Engineer: The surface this nanobody covers is a mostly helical patch on the UPF0178 protein mlr0875.

The target is: MPAPTIYVDADACPVKAEVEKVAERLGVVVTYVSNGGLRPSRDPMIRNVVVSKGADAADDWIVENAKSNDVVVTADIPLAARAVALGAHVLGPTGRPFTPETIGMAVAMRDLKQHLRETGESKGYNASFAPQDRSRFLGELDRILRRALKSATPG

The starting binder is: QVQLVESGGGMVQPGGSLRLSCAASGFTLGYTFYSWVRRAPGKGPEWVSSINSPGDGTLYADSVKGRFTISRDNAKNTLYLQMNSLKPEDTALYYCAKINVSERKVRSDWGQGTQVTVSS

Backbone model:
Amino acid sequence: MPAPTIYVDADACPVKAEVEKVAERLGVVVTYVSNGGLRPSRDPMIRNVVVSKGADAADDWIVENAKSNDVVVTADIPLAARAVALGAHVLGPTGRPFTPETIGMAVAMRDLKQHLRETGESKGYNASFAPQDRSRFLGELDRILRRALKSATPG
Amino acid sequence: QVQLVESGGGMVQPGGSLRLSCAASGFTLGYTFYSWVRRAPGKGPEWVSSINSPGDGTLYADSVKGRFTISRDNAKNTLYLQMNSLKPEDTALYYCAKINVSERKVRSDWGQGTQVTVSS
């Protein structure tokens, strides 16, 4: 079984440098998925995938291509939930993981925000990004990737 | 077709107790998760507690841990929230939700809410 791949929902991802740092250290491929605007990388371990401008185009692409034990980096709750169901390891840019145990909480909060928008004004529930989140994200991504590598066939 | 009906809300003095019920129905797809979420006047929504479908995994927000207990009666398909040592800050509209998550879709269903008011 090949090593895990990191998929990044790259629209508005504040931690690309952090992803690349950990991925280079651990020898893991990174695939950025966006609706455009990313410059090509000369690094063969960094791939860029451009999808159409559909509400779910990046989400659908990631779920169709990621496998169990891969890593998905996203702040998008619907994508995070689908990736958890796929068996992927899911990490938000703030360094908080989404797990089978906690994903229902995240979905419920997002859906209640949708209801509040229909009856009054409210923004979606998302943790805001702070500078200290970079360090937590680095640590959590490293931990998750090392566990995923142990689950893959030893090389 | 998933339907959720909350009950058991009302007015209570600080330190009192209430038991909320949520009759829930519908199919299970992928991961299934049941939650209580509340919204206080003038504030955003707050997750309160969750339980998985088998009933052996529970989670609580720090603000309610030790005071609230989530449970589920699988035979009656009913979710409960026992609320003890109630405080004025627990005043909110409480919603129950059923969350089904699969690789293909995310579906949440929730009720109309039941009002809990804690005041002197």

Analyst: All structures and binding effects here are predictions, with no measurement behind them. Numbering is sequential along each chain, without antibody conventions.

Engineer: Call our best design at each step the template. Binder Phe33 touches target Gly104, while binder Glu103 meets target Leu86 and makes a backbone hydrogen bond to Arg82. Will F33Y with E103W let the binder engage more strongly?

Analyst: Yes, more strongly in the prediction, making this the template. Tyr33 adds packing against target Pro100 and Ile103 and a hydrogen bond to Pro100's backbone, while Trp103 keeps the glutamate's contacts. Binder Tyr95 loses target Leu112, and binder Ile99 loses target Gly104. The new hydroxyl plausibly helps, though either substitution could be responsible.

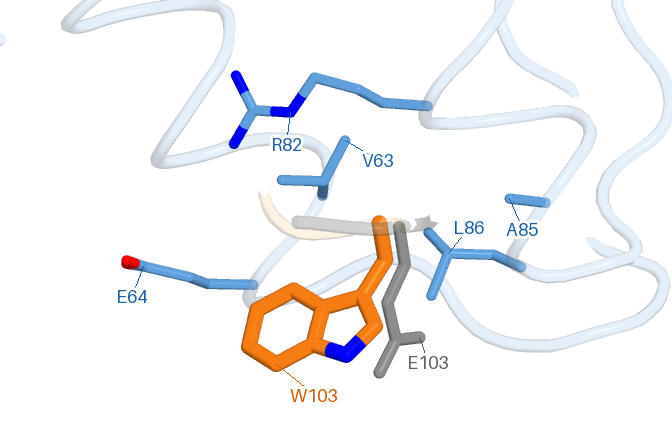
E103W near target Val63, Arg82 and Leu86, with the old side chain gray, the new one orange and target residues blue. Here and below, any dashes link polar atoms that lie close in one sampled model; the text follows the consensus of the predictions, so the two can differ.

Engineer: Binder Tyr31 rests on target Ala85, and binder Tyr33 bonds to target Pro100. Does the Y31Q, Y33L variant show enhanced affinity?

Analyst: No, predicted affinity is greatly diminished. The variant cannot be placed reliably, so its contacts are unknown. Losing Tyr33's ring and hydrogen bond may contribute.

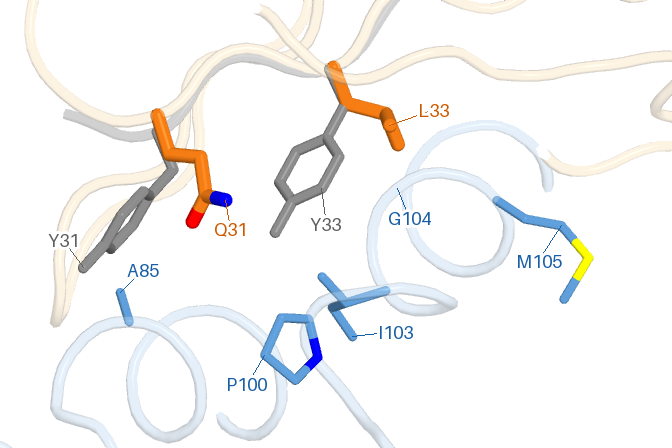
Y31Q and Y33L laid onto the template's pose, near target Ala85, Pro100 and Ile103.

Engineer: Binder Arg104 bonds through its backbone to target Arg82. Is the interaction likely to be reinforced by R104K with Y31L, beside target Ala85?

Analyst: Yes, likely reinforced, and both substitutions carry forward. Leu31 still touches Ala85, and Lys104 keeps the backbone bond, so the contacts do not explain the predicted gain.

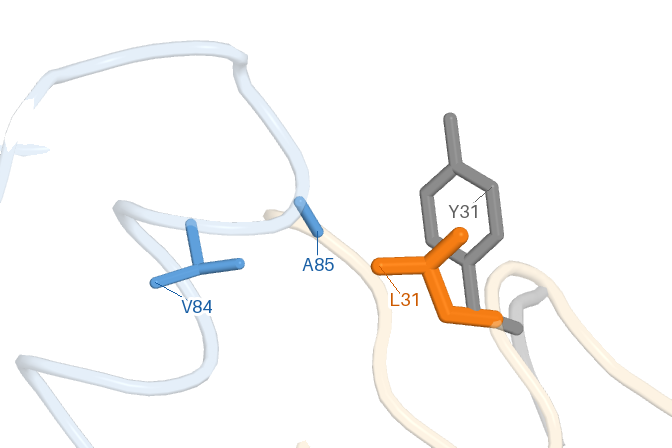
Y31L beside target Val84 and Ala85.

Engineer: Binder Leu31 touches target Ala85, and binder Val106 lies against target Pro78, Arg82 and Val107. Could L31F with V106L give a tighter hold?

Analyst: No, a looser hold is expected. Phe31 stays on Ala85, while Leu106 trades target Arg82 for Ala81. Either larger side chain may fit less comfortably.

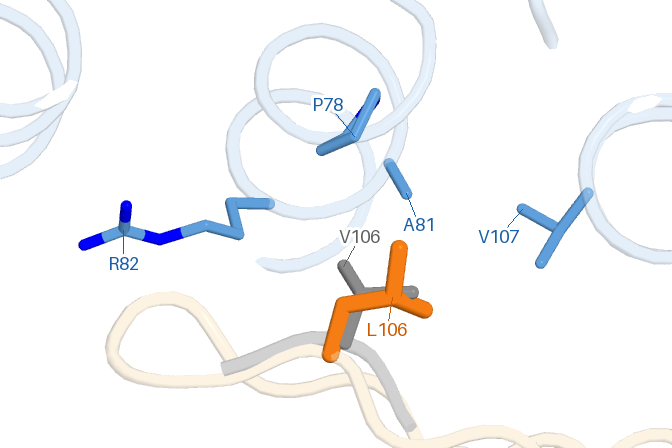
V106L among target Pro78, Ala81, Arg82 and Val107.

Engineer: Binder Leu59 and Val101 contact target Thr102 and Ala81, respectively. Can L59I with V101K be regarded as beneficial?

Analyst: No, the pair is predicted to be highly detrimental, and no dependable binding arrangement emerges. Putting a charge against nonpolar Ala81 could be costly, but L59I may share the blame.

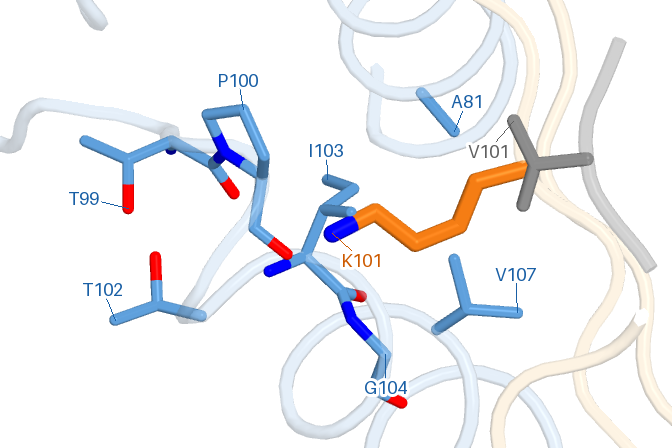
V101K laid onto the template's pose, near target Ala81, Ile103 and Val107.

Engineer: Characterise the outcome of V101F with K104W, replacing the valine on target Ala81 and the lysine bonded to target Arg82.

Analyst: Severely impaired binding, as modelled. Phe101 reaches target Ala81, Ala85 and Ile103, but Trp104 loses the backbone bond and only grazes Arg82. The added bulk may displace this binder loop, CDR3.

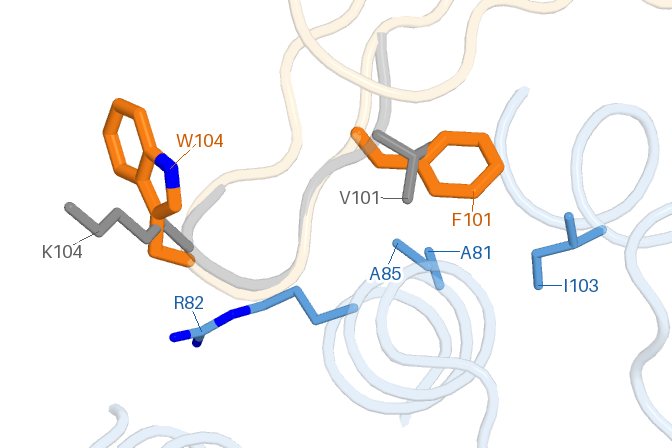
V101F and K104W near target Ala81, Arg82, Ala85 and Ile103.

Engineer: Binder Trp103 now covers target Val63 and Leu86, and binder Val106 meets target Pro78, Arg82 and Val107. Will W103F with V106Q strengthen engagement?

Analyst: No, computed engagement is far weaker. Phe103 keeps Leu86 and its backbone bond but loses Val63, while Gln106 retains only Val107. Thinner packing and a polar amide on a nonpolar patch could both matter.

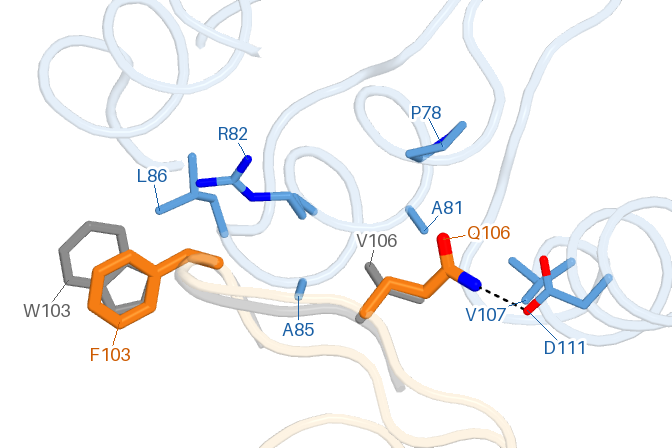
W103F and V106Q near target Pro78, Arg82, Leu86 and Val107.

Engineer: Binder Lys105 brushes target Arg82, and binder Ser108 hydrogen-bonds to target Asp111. Does the K105Q, S108K variant show enhanced affinity over the template?

Analyst: No, expected affinity is sharply diminished. Gln105 remains peripheral. Lys108 gains a salt bridge to Asp111 and touches target Val107, but approaches target Arg110. Repulsion or crowding may outweigh the new attraction.

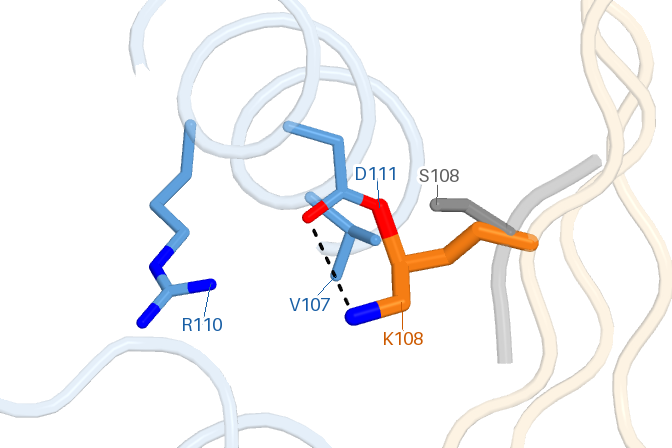
S108K beside target Val107, Arg110 and Asp111.

Engineer: Binder Leu29 has no lasting target contact, whereas Trp103 lies on target Val63 and Leu86. Are L29G and W103I likely to reinforce the interaction?

Analyst: Yes, reinforcement is predicted, and this becomes the template. Binder Ile103 keeps those contacts and the backbone bond, adding target Ala85. A compact, branched hydrophobe may suit this patch, although glycine could also help by changing CDR1's flexibility.

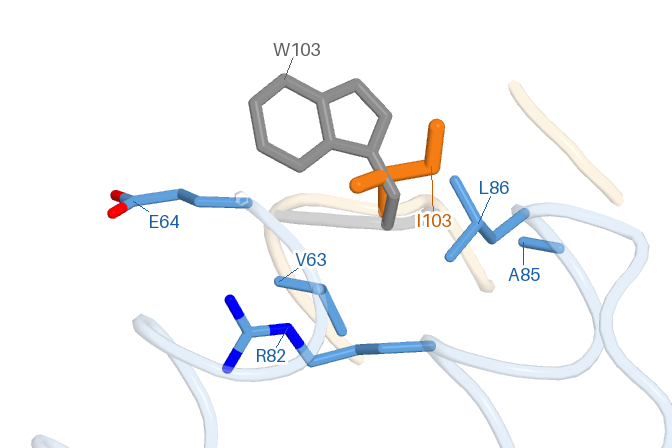
W103I near target Val63, Arg82, Ala85 and Leu86.

Engineer: Binder Val101 sits on target Ala81, and binder Lys105 hardly reaches target Arg82. Could V101I with K105R tighten the hold?

Analyst: No, the modelled hold stays similar, so the template stands. Ile101 adds target Ile103, and Arg105 remains marginal. Both substitutions conserve the chemistry, which may explain the tolerance.

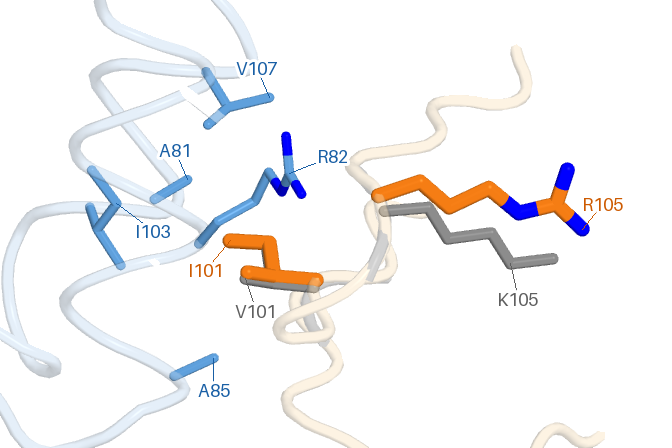
V101I and K105R near target Ala81, Arg82 and Ile103.

Engineer: Binder Leu59 touches target Thr102, and binder Ile103 spans target Val63, Ala85 and Leu86. Can L59F with I103L be considered beneficial?

Analyst: No, it is strongly detrimental in the prediction. Phe59 shifts from Thr102 to target Glu101. Leu103 preserves the isoleucine's contacts, and binder Ser108 gains packing on target Asp111. The shifted ring is a possible cause, but leucine's different shape cannot be excluded.

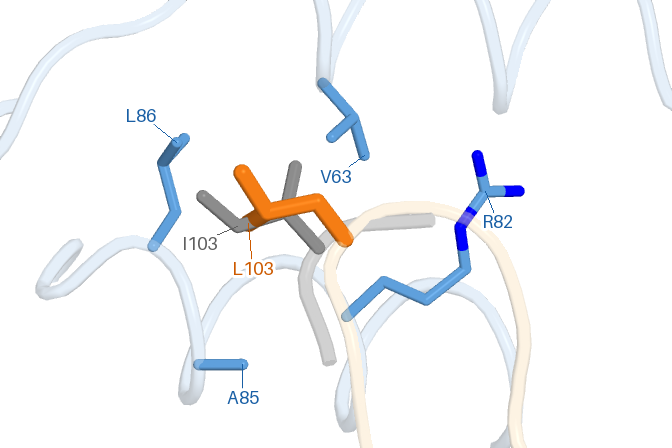
I103L beside target Val63, Arg82, Ala85 and Leu86.

Engineer: Binder Ser102 skims target Arg82 and Ala85, next to binder Ile103 on its nonpolar patch. How would you characterise S102E with I103T?

Analyst: Impaired binding is predicted. Glu102 makes little contact, and Thr103 keeps the same partners. Threonine's hydroxyl may suit that patch poorly, though the added charge could also matter.

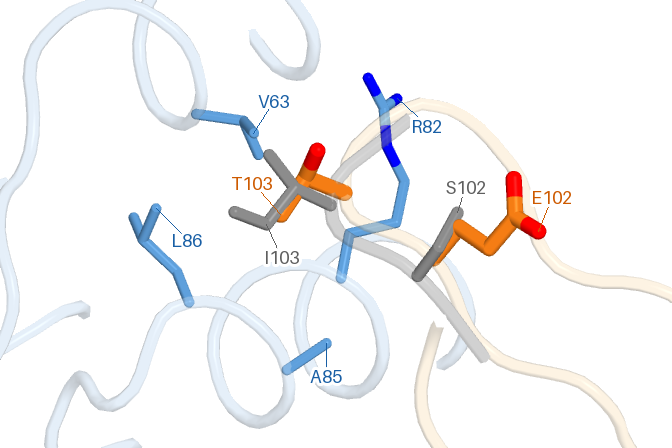
S102E and I103T near target Val63, Arg82, Ala85 and Leu86.

Engineer: Binder Gly30 makes no consistent contact, while Val101 meets target Ala81. Will G30I with V101I let the binder engage more strongly?

Analyst: No, about as strongly by computation, and neither is kept. Ile30 reaches target Ala85, and Ile101 again adds target Ile103. Extra contacts need not bring a gain.

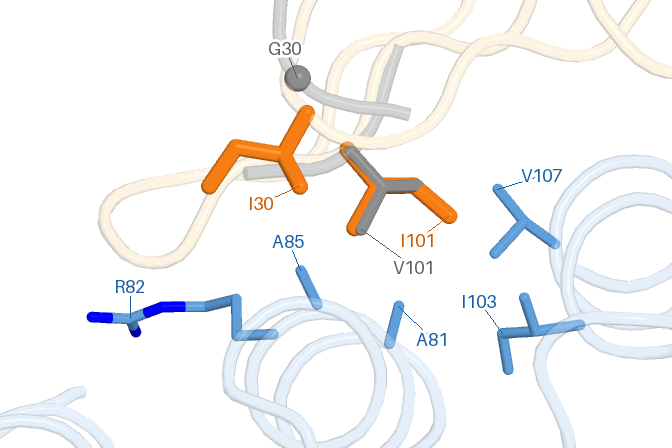
G30I and V101I near target Ala81, Ala85 and Ile103.

Engineer: Binder Val106 now rests on target Pro78, Ala81 and Val107, with binder Ser102 at the margin. Does the S102Y, V106L variant show enhanced affinity?

Analyst: No, modelled affinity is diminished. Tyr102 stays marginal and Leu106 loses Ala81, although binder Leu31 gains target Val84. Both variants containing V106L fare worse, suggesting valine fits better, but neither isolates it.

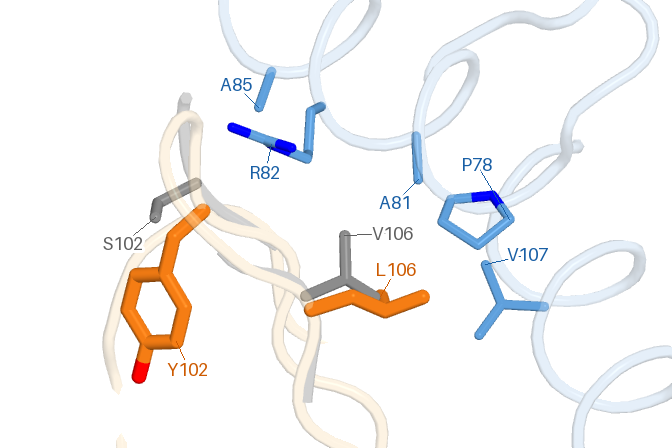
S102Y and V106L near target Pro78, Ala81, Ala85 and Val107.

Engineer: Binder Ser35 lightly touches target Gly104 and Ala108, as binder Lys105 does target Arg82. Is the interaction likely to be reinforced by S35F with K105D?

Analyst: No, it is expected to be undermined. Phe35 presses against target Gly104, Met105 and Ala108, while Asp105 stays peripheral. Binder Leu59 and Val106 lose target Thr102 and Pro78, respectively. The ring may nudge the binder aside, though the charge reversal could contribute.

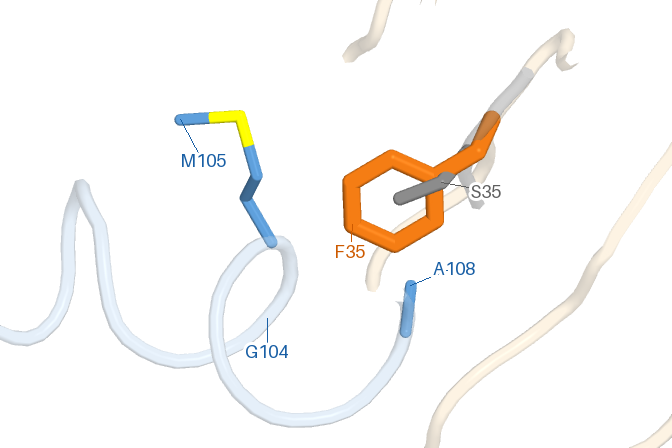
S35F beside target Gly104, Met105 and Ala108.

Engineer: Which design comes out best overall?

Analyst: The one carrying L29G, Y31L, F33Y, E103I and R104K. It is predicted to bind far better than the start, with moderate confidence in its interface.

Its sequence is: QVQLVESGGGMVQPGGSLRLSCAASGFTGGLTYYSWVRRAPGKGPEWVSSINSPGDGTLYADSVKGRFTISRDNAKNTLYLQMNSLKPEDTALYYCAKINVSIKKVRSDWGQGTQVTVSS

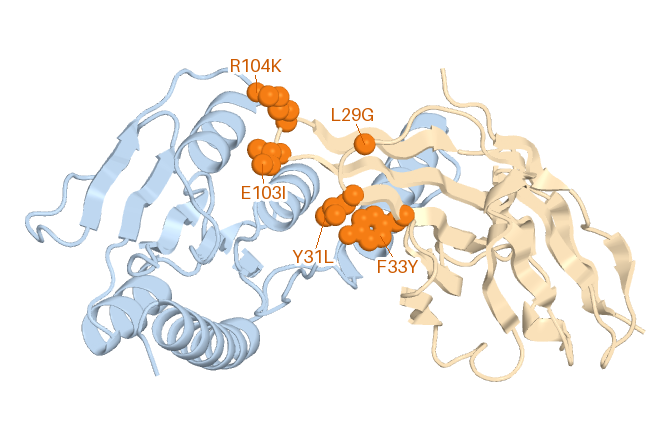
The final complex, with the target pale blue, the binder pale orange and side chains that differ from the start as orange spheres.

Engineer: What does this target want from a binder?

Analyst: The predictions favor compact hydrophobes on its helices: binder Leu31 on target Ala85, valine or isoleucine at binder position 101 on target Ala81, binder Ile103 across target Val63, Ala85 and Leu86, and binder Val106 on target Pro78, Ala81 and Val107. Binder Leu59 covers target Thr102. The unvaried framework residues Val37, Pro45, Trp47 and Trp110 together cover target Met105, Met109 and Leu112.

The favored polar contacts join binder Tyr33 to target Pro100's backbone, binder Ser108 to target Asp111, binder Arg39 to target Glu121, and the binder backbone at 103 and 104 to target Arg82.

Because the substitutions come in pairs, individual preferences remain inferences. Within that limit, the predictions favor avoiding aromatic bulk at binder positions 35, 59, 101 and 104, lysine at 101 or 108, leucine at 33, and anything larger or more polar than valine at 106.